# Side-chain replacements in a nanobody designed against a plasmid stabilization protein

The target is a plasmid stabilization protein from Bacteroidota, and the sequence used may represent one domain of it. The site considered here comprises a strand near the N-terminus and the helical segments that follow.

Target sequence: MVSRKIVIKQTVAESIAEVSWYLESEGLPATAEKFADDVYDFIERLGDNRKRYKTCREPQRTLMGYKCISYKKKYTIVFIELDAEIIICEFIPSKMIHW

The binder is a nanobody (VHH) of 120 residues.

Starting sequence: EVQLVESGGRLVRTGGSLRLSCAASGLTVSKNTISWFRQAPGKEREVVADIYANKNIVWHADFVKGRFTISRDNAKNTVYLQMNSLKPEDTAVYYCARSPSGSLSRADHWGQGTQVTVSS

Computed backbone of the complex, before any changes:
């Protein structure tokens, strides 16, 4: 097995969709489709069994064992890393995290 | 013309299993987020599961987690809902839709629905 199963919470999918819908409303439908595609591509790659990720630096998420990774220096993806799966818990602007 | 056609709904006994199919034409299921919804008599339509574009990333509602599994066959351009350990509460018309994040307000293409009935 090369890859862990990726499971996302509905709130994550809604967060990604909100950015895409905003881009569509600005007259940028191709950009919106590419944004969503690229985010989901990035998320799928987190399942690679050869990769290990660091816990979040934010204290409460660190204590809970959450992992954090930056996406395009603009968003943070918060997730739980398990043996057989990765559960994507948040997709939020990095500036909304109180480090 | 985008069409989504559900099939596979039938009468089953409590504890039984059933697989629903959503055959798509006019869109490519691997390029779209596809959701299953259900509507029981007298109840609001609710999201059951999502499968996301170009990925094997899925989401399942808590009330079906562990019992239902959404999947996709890109060669057949079809999305499935495998339903196990069925309960009378699962009785509903099941719909597939192109729906970002399982959102009813943003779903823009729906199938006609397929009736699932689970008897005691």
């Amino acid at each position: 097995m090369v890859s862990r199963k990726i499971v996302i919470k509905q709130t994550v999918a809604e967060s990604i969709a909100e950015v895409s819908w905003y881009l569509e409303s600005e007259g940028l439908p191709a950009t919106a489709e590419k944004f969503a595609d690229d985010v989901y591509d990035f998320i799928e790659r987190l399942g690679d069994n050869r990769k290990r990720y660091k816990t979040c630096r934010e204290p409460q998420r660190t204590l809970m064992g959450y992992k954090c990774i930056s996406y395009k220096k603009k968003y943070t993806i918060v997730f739980i890393e398990l043996d057989a799966e990765i559960i994507i818990c948040e997709f939020i602007p990095s500036k909304m995290i109180h480090w | 013309e985008v069409q989504l056609v559900e099939s596979g709904g039938r009468l089953v006994r409590t504890g039984g299993s059933l697989r629903l199919s959503c055959a798509a034409s006019g869109l490519t299921v691997s390029k779209n987020t596809i959701s299953w919804f259900r509507q029981a008599p007298g109840k609001e339509r609710e999201v059951v599961a999502d499968i996301y574009a170009n990925k094997n990333i899925v989401w399942h509602a808590d009330f079906v987690k562990g019992r239902f599994t959404i999947s996709r066959d890109n060669a057949k351009n079809t999305v499935y809902l495998q339903m196990n350990s069925l309960k009378p509460e699962d009785t509903a018309v099941y719909y597939c839709a192109r729906s970002p994040s399982g959102s009813l307000s943003r779903a823009d293409h729906w199938g006609q629905g397929t009736q699932v009935t689970v008897s005691s």

Every verdict on binding is a prediction drawn from a modelled interface, and the structures too are computed rather than measured. Numbering runs sequentially along each chain and follows no antibody scheme. Each trial alters the best design so far, called the template. The first template is the starting design, which cannot be placed reliably on the target.

## 1. R106T

R106T replaces an arginine in the binder's CDR3 whose contacts are uncertain. Compared with the template, the variant is predicted to bind worse. It also lacks a dependable pose, so contacts cannot explain the difference, and the template is unchanged.

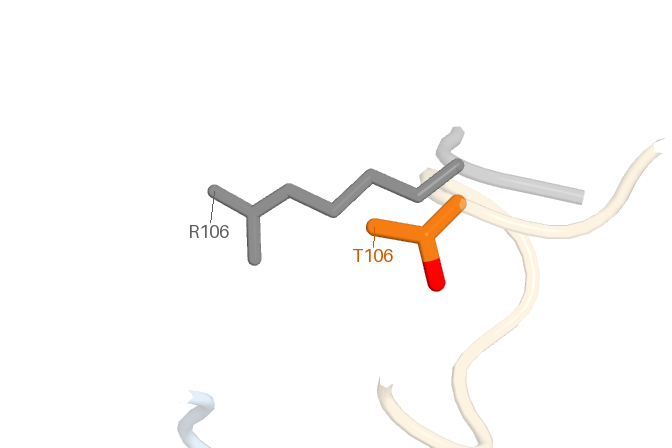
R106T, with the old binder laid onto the new pose, the old side chain gray and the new one orange; target residues, otherwise blue, are too distant to appear. In every panel, a dashed line is a polar contact in that particular model; some don't hold up in repeat predictions, and the text doesn't count them.

## 2. Y52L and G102W

Y52L in CDR2 and G102W in CDR3 replace residues with no assignable contacts. According to the model, the pair likely enhances binding greatly, and the variant becomes the template.

A defined pose now emerges. Binder Leu52 rests against target Tyr40, while binder Trp102 contacts target Ala17, Ser20, Trp21, Glu24, Glu33 and Ala36 and hydrogen-bonds to Glu33. The small alanine and serine side chains plausibly leave a hollow between the helices that an indole can fill, although this trial does not separate the two replacements.

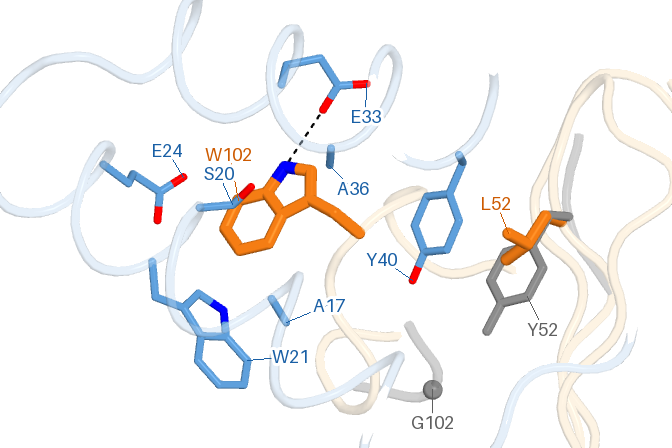
Y52L and G102W, with the old binder laid onto the new pose, near target residues including Trp21, Glu33 and Tyr40.

## 3. W102Q

W102Q replaces the binder tryptophan that lies among target Ala17, Trp21, Ala36 and their neighbours. Under this replacement, predicted binding is worse, and Trp102 stays. Binder Gln102 only grazes target Asp37, and binder Leu104 loses target Glu14. A flexible polar amide apparently cannot substitute for the broad ring surface.

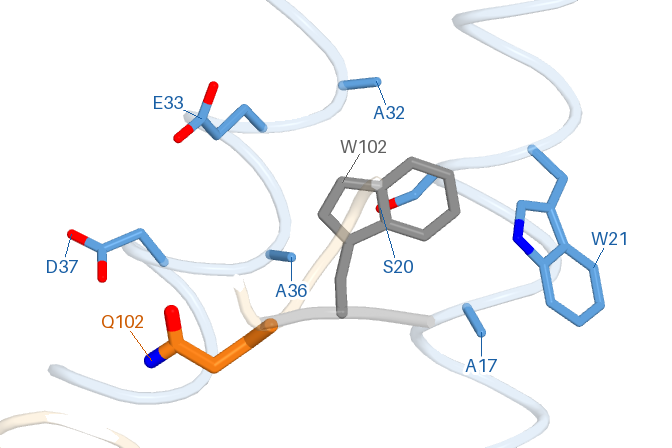
W102Q among target residues including Ala17, Trp21, Glu33 and Asp37.

## 4. V58T

V58T alters a CDR2 valine that touches target Val7 and forms backbone hydrogen bonds with target Ile6 and Ile8, as paired strands do. The replacement is predicted to weaken binding and is dropped.

Binder Thr58 keeps the backbone bonds but loses the Val7 contact, while binder Arg106 gains one with target Trp21. Threonine resembles valine in shape, so the cost probably comes from placing a hydroxyl where a methyl group suits the nonpolar neighbour.

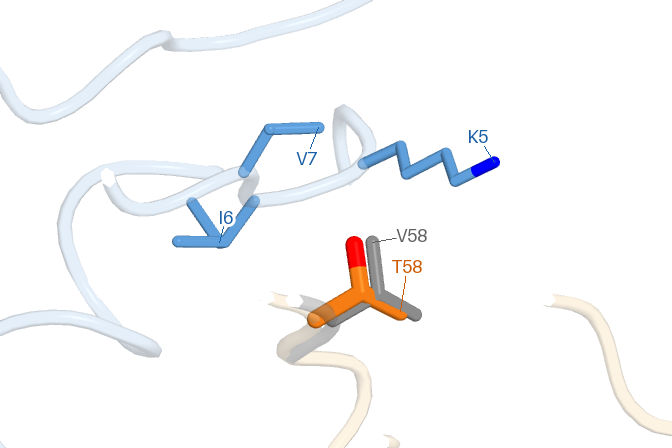
V58T beside target Lys5, Ile6 and Val7.

## 5. I57L and S103R

I57L replaces a CDR2 isoleucine touching target Ile6, Ile8, Tyr40 and Glu44, and S103R replaces a CDR3 serine with no consistent partner. With both, the modelled interaction is severely undermined, and neither is kept.

Binder Arg103 reaches target Trp21 and forms a salt bridge with target Glu24, but binder Arg106 loses its own bridge to that glutamate. Binder Leu57 misses target Ile8, binder Lys55 leaves target Glu44, and binder Val58 loses its backbone bond to target Ile6. Looser strand pairing may outweigh the new CDR3 contacts.

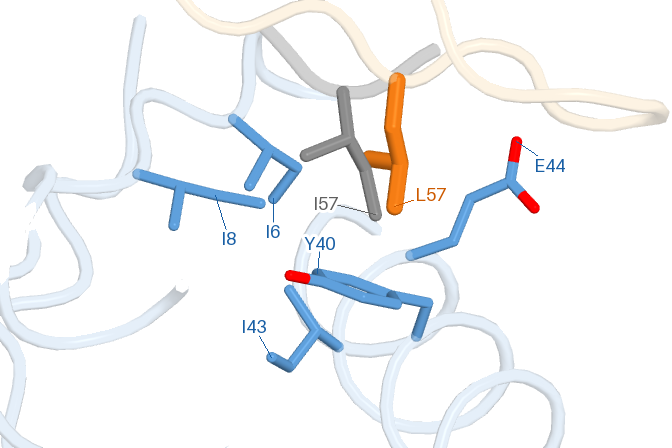
I57L with target Ile6, Ile8, Tyr40, Ile43 and Glu44.

## 6. W102I and L104H

W102I removes the binder's indole from the target helices, and L104H replaces a CDR3 leucine lying against target Ala13 and Glu14. Set against the template, the variant has worse computed binding and is discarded. Binder Ile102 touches only target Tyr40, and binder His104 finds no stable partner. The loss of both original packing patches is the likely cause.

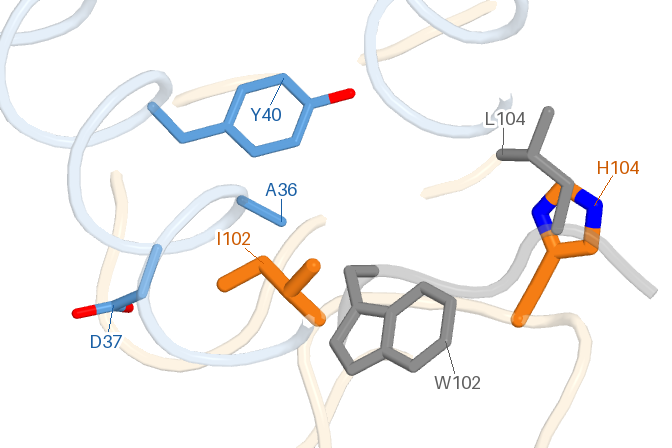
W102I and L104H, with the old binder laid onto the new pose, near target Ala36, Asp37 and Tyr40.

## 7. N56Y and I57V

N56Y replaces a CDR2 asparagine with a backbone hydrogen bond to target Glu44, and I57V shortens the isoleucine spanning target Ile6, Ile8, Tyr40 and Glu44. The model indicates that the pair likely diminishes binding greatly, so the template stands. The variant has no trustworthy placement, which leaves its contacts and the share of each replacement unresolved.

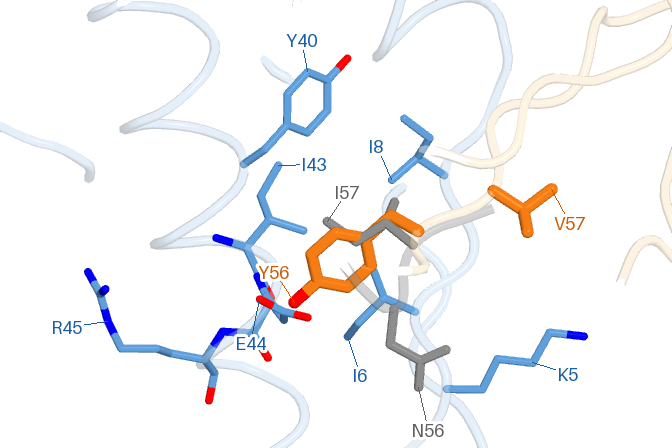
N56Y and I57V, laid onto the earlier design's pose, near target residues including Ile6, Ile8, Tyr40 and Glu44.

## 8. I57V

I57V now appears alone, trimming the binder residue that links the target's strand and helix. Under I57V, binding is expected to be worse, and Ile57 remains. Binder Val57 retains target Ile6 and Glu44 but loses Ile8 and Tyr40, and binder Trp102 no longer packs against target Glu33. Since leucine also misses Ile8, both the length and the branching of isoleucine seem to matter.

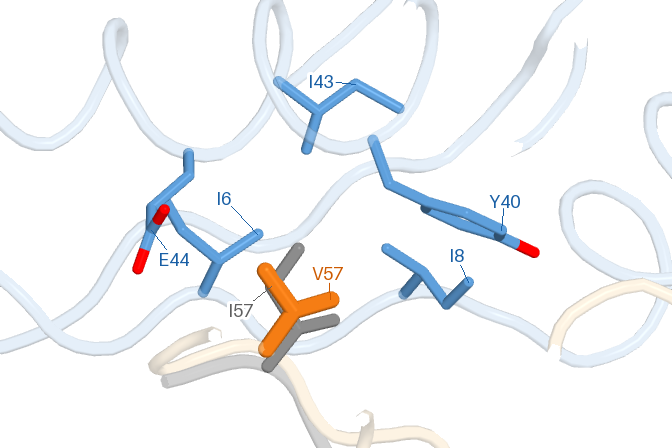
I57V with target Ile6, Ile8, Tyr40, Ile43 and Glu44.

## 9. L52I and R106H

L52I changes the binder leucine resting on target Tyr40, and R106H replaces the arginine paired with target Glu24. Together they have no appreciable effect on predicted binding and are not carried forward.

Binder Ile52 still meets Tyr40, binder His106 touches target Trp21, and binder Ile57 gains target Ile43. The lost salt bridge may be dispensable, or the new packing may offset it.

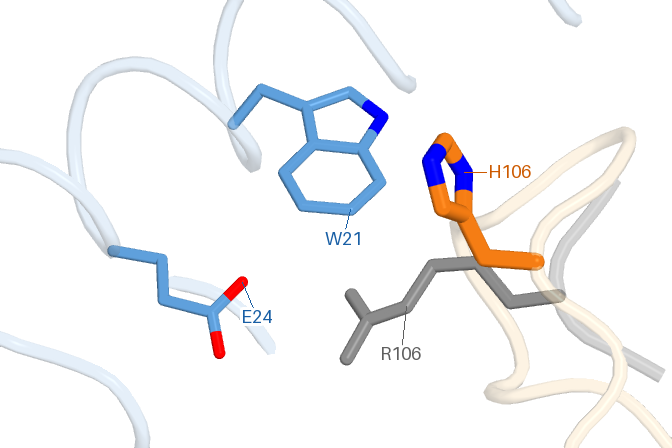
R106H near target Trp21 and Glu24.

## 10. W59M

W59M replaces a CDR2 tryptophan in contact with target Ile8, Gln10 and Ala13. Owing to this replacement, the predicted interaction is greatly reinforced, and the variant becomes the template.

Binder Met59 keeps Ile8 and Gln10 but gives up Ala13, and binder Leu104 loses target Glu14. The contacts alone therefore do not explain the gain. One possibility is that a slender, flexible side chain fits the junction of strand and helix with less strain than a rigid indole.

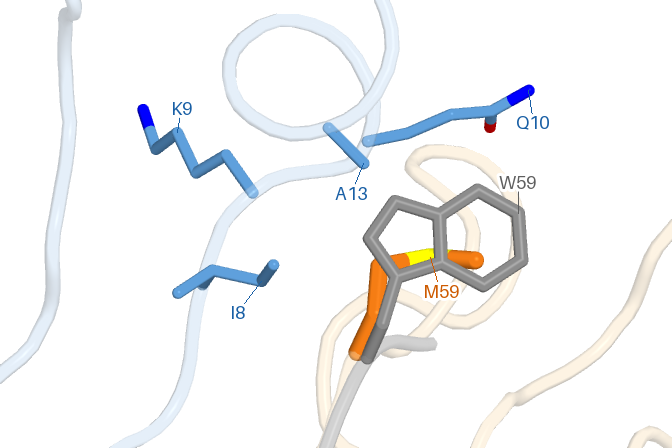
W59M beside target Ile8, Lys9, Gln10 and Ala13.

## 11. S101T and R106Y

S101T alters a CDR3 serine that brushes target Glu33, and R106Y removes the arginine bridged to target Glu24. Relative to the template, predicted binding is far worse, and both are dropped. No reliable pose remains to reveal the cause. Loss of the bridge seems insufficient, because the His106 variant tolerates it.

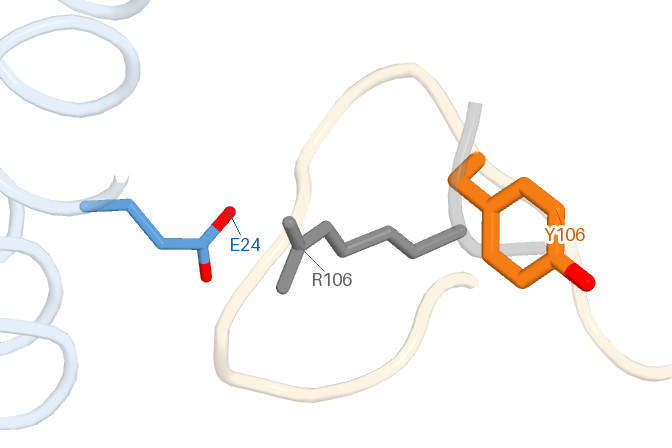
R106Y, laid onto the earlier design's pose, near target Glu24.

## 12. K55R and M59W

K55R replaces a CDR2 lysine that forms salt bridges with target Asp37 and Asp41 and lies along Tyr40, Asp41 and Glu44. M59W restores tryptophan where methionine touches target Ile8 and Gln10. By the model's account, the pair likely reduces binding sharply, and the template is retained.

Binder Arg55 keeps both bridges but loses packing against Asp41. Binder Trp59 and Leu104 regain target Ala13 and Glu14, respectively, while binder Trp102 loses target Ala17 and Glu33. Given trial 10, Trp59 could explain much of the decline, so the effect of arginine is uncertain.

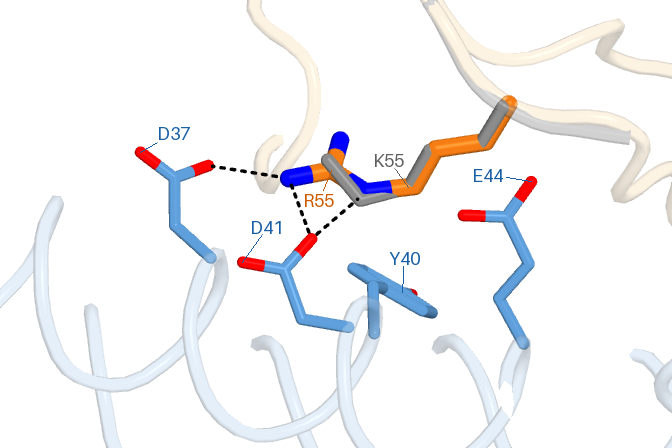
K55R with target Asp37, Tyr40, Asp41 and Glu44.

## 13. S101R and S103P

S101R and S103P replace CDR3 serines that only skim target Glu33 and Trp21, respectively. Under these replacements, computed binding is better, and both enter the template.

Binder Arg101 forms salt bridges with target Glu24 and Glu33, and binder Pro103 sits against target Tyr40. Binder Leu104 gains target Ala13 and Glu14, although binder Trp102 loses its hydrogen bond to Glu33. Charge complementarity and a stiffer loop may both contribute, but neither replacement is tested alone.

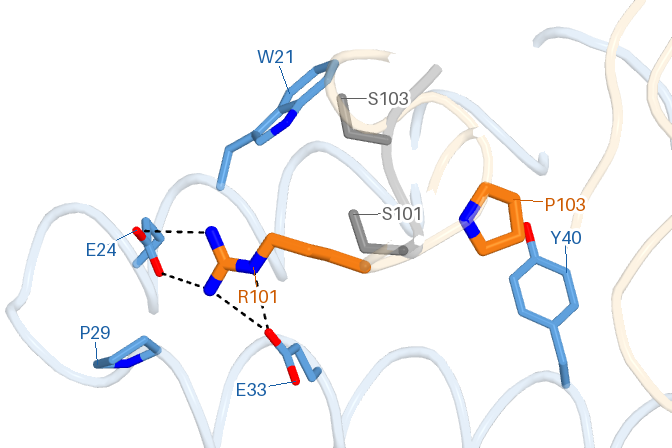
S101R and S103P with target Trp21, Glu24, Pro29, Glu33 and Tyr40.

## 14. N56E

N56E replaces the binder asparagine that now makes backbone hydrogen bonds with target Ile6 and Glu44. It has essentially no effect on predicted binding, and Asn56 stays. Binder Glu56 keeps the bond to Glu44 but not the one to Ile6. A position that works mainly through its backbone may well tolerate some side-chain variation.

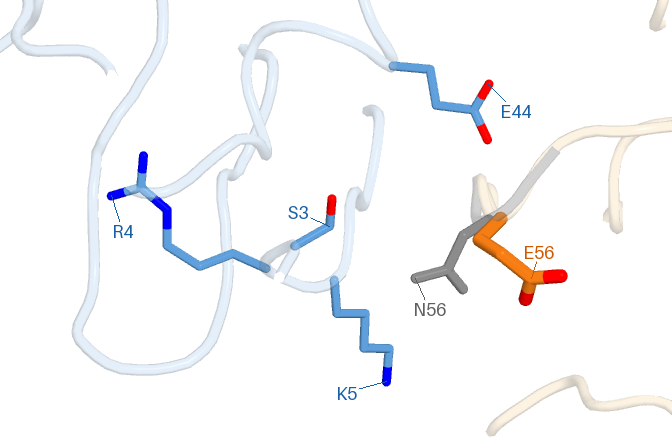
N56E near target Ser3, Arg4, Lys5 and Glu44.

## 15. M59W and R101P

M59W enlarges the binder residue beside target Ile8 and Gln10, and R101P removes the arginine linking target Glu24 and Glu33. As a result, the computed interaction is strongly undermined, and the template holds.

Binder Trp59 touches the same residues as methionine, binder Pro101 has no lasting contact, and binder Pro103 shifts from target Tyr40 to Trp21. The missing salt bridges probably add to the cost of tryptophan at position 59.

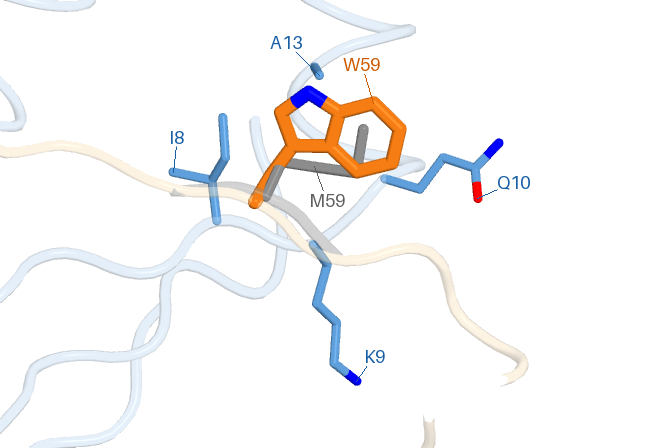
M59W beside target Ile8, Lys9, Gln10 and Ala13.

## 16. L52W

L52W puts a large aromatic residue in place of the binder leucine touching target Tyr40. Assessed against the template, its predicted binding is about equivalent, and Leu52 is kept. Binder Trp52 contacts target Ala13 as well as Tyr40, and binder Asn56 gains target Lys5, but binder Lys55 loses its bridge to target Asp37. These changes may roughly cancel.

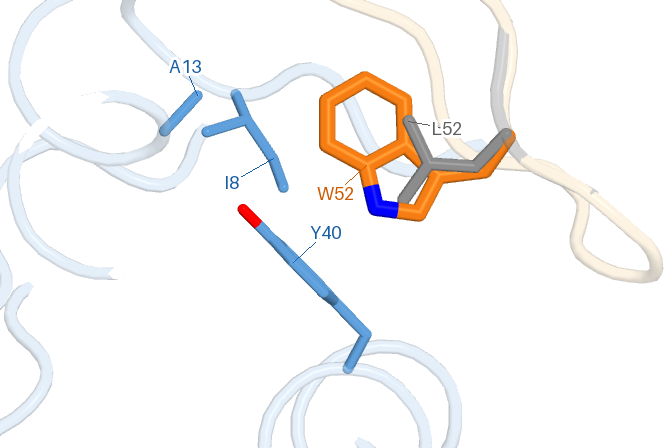
L52W with target Ile8, Ala13 and Tyr40.

## 17. M59W and L104P

M59W replaces the binder methionine on target Ile8 and Gln10, and L104P replaces the leucine on target Ala13 and Glu14. The model suggests that the pair diminishes binding greatly, and neither is adopted.

Binder Trp59 adds no partner, and binder Pro104 makes no steady contact. Binder Trp102 loses target Ser20 and Ala32, and binder Arg101 loses packing against target Glu33. Proline may distort CDR3, though its effect cannot be separated from that of Trp59.

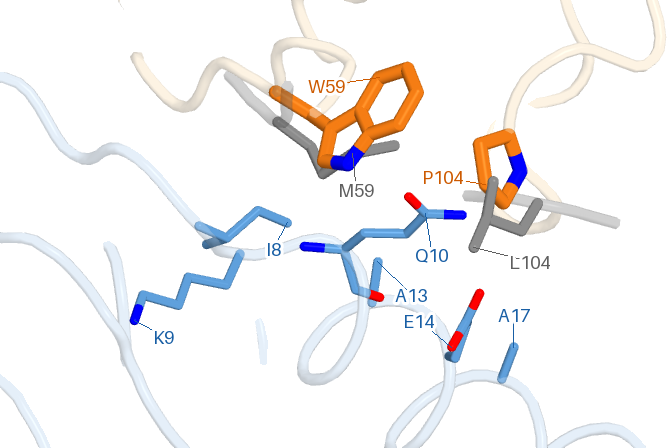
M59W and L104P with target residues including Ile8, Gln10, Ala13 and Glu14.

## 18. W102L and L104R

W102L shrinks the binder residue seated among target Ala17, Trp21, Ala32, Ala36 and their neighbours, and L104R places a charge where leucine meets target Ala13 and Glu14. Under this pair, modelled binding is far worse, and the template is unchanged.

Binder Leu102 reaches only Ala36, and binder Arg104 touches Ala17 without pairing with Glu14. Binder Arg101 also loses its bridge to target Glu24. Like glutamine and isoleucine, leucine appears too small for the space the indole occupies.

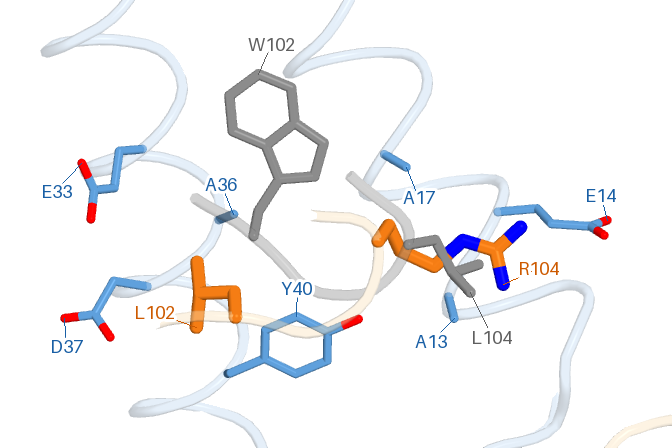
W102L and L104R with target residues including Ala13, Glu14, Ala17 and Ala36.

## 19. K55Y and I57M

K55Y removes the binder lysine paired with target Asp37 and Asp41, and I57M replaces the isoleucine touching target Ile6, Ile8, Tyr40 and Glu44. The pair is predicted to weaken binding severely and is not kept. The variant cannot be positioned with confidence. Loss of both a complementary charge and a branched hydrophobic side chain is a plausible cause, but no new contacts are available to support it.

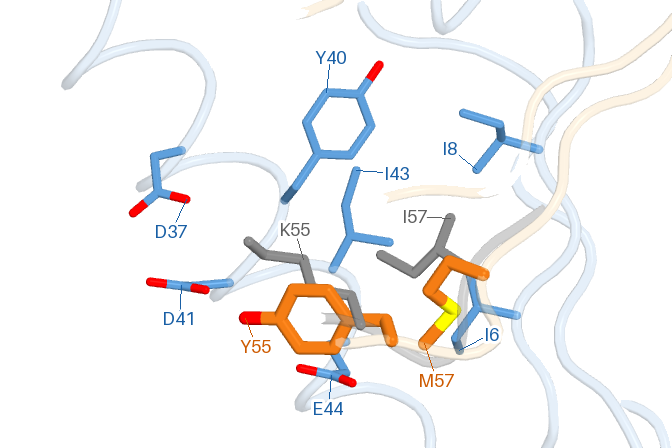
K55Y and I57M, laid onto the earlier design's pose, near target residues including Ile8, Asp37, Tyr40 and Asp41.

## Final design

The best design is the template established in trial 13, which carries Y52L, W59M, S101R, G102W and S103P. It has a confidently modelled interface and is predicted to bind far better than the starting design.

Final sequence: EVQLVESGGRLVRTGGSLRLSCAASGLTVSKNTISWFRQAPGKEREVVADILANKNIVMHADFVKGRFTISRDNAKNTVYLQMNSLKPEDTAVYYCARSPRWPLSRADHWGQGTQVTVSS

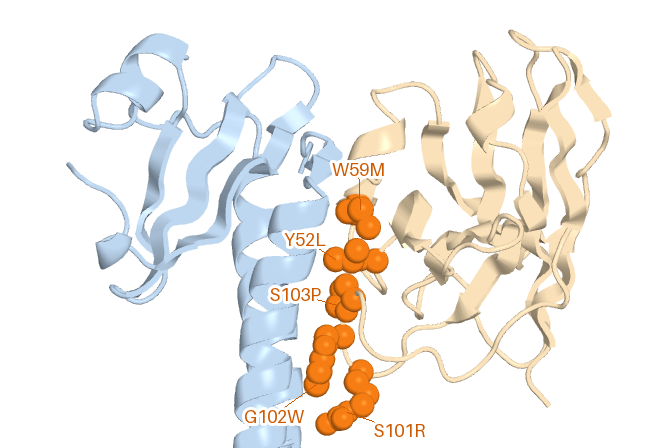
The whole final complex, with the target pale blue, the binder pale orange and the side chains that differ from the start as orange spheres.

## What the target wants from a binder

The predictions favor a CDR2 whose backbone pairs with the target strand at Ile6 and Ile8, supported by well-fitted nonpolar side chains: isoleucine at binder position 57, valine at 58 and methionine at 59. Binder Lys55 complements target Asp37 and Asp41, although its contribution is never isolated, and framework Asp62 adds a backbone hydrogen bond with target Gln10.

On the helices, they favor tryptophan at binder position 102, as every variant with a smaller residue there fares worse. The preferred CDR3 also has a positive residue at 101 facing target Glu24 and Glu33, proline at 103 against target Tyr40, and leucine at 104 against target Ala13 and Glu14, each supported only by paired replacements. Binder position 52 accepts several hydrophobic residues, and 56 tolerates glutamate.

The predictions argue against shortening or reshaping binder Ile57, adding a hydroxyl at 58, placing tryptophan at 59, or giving up the CDR3 packing at 102 and 104.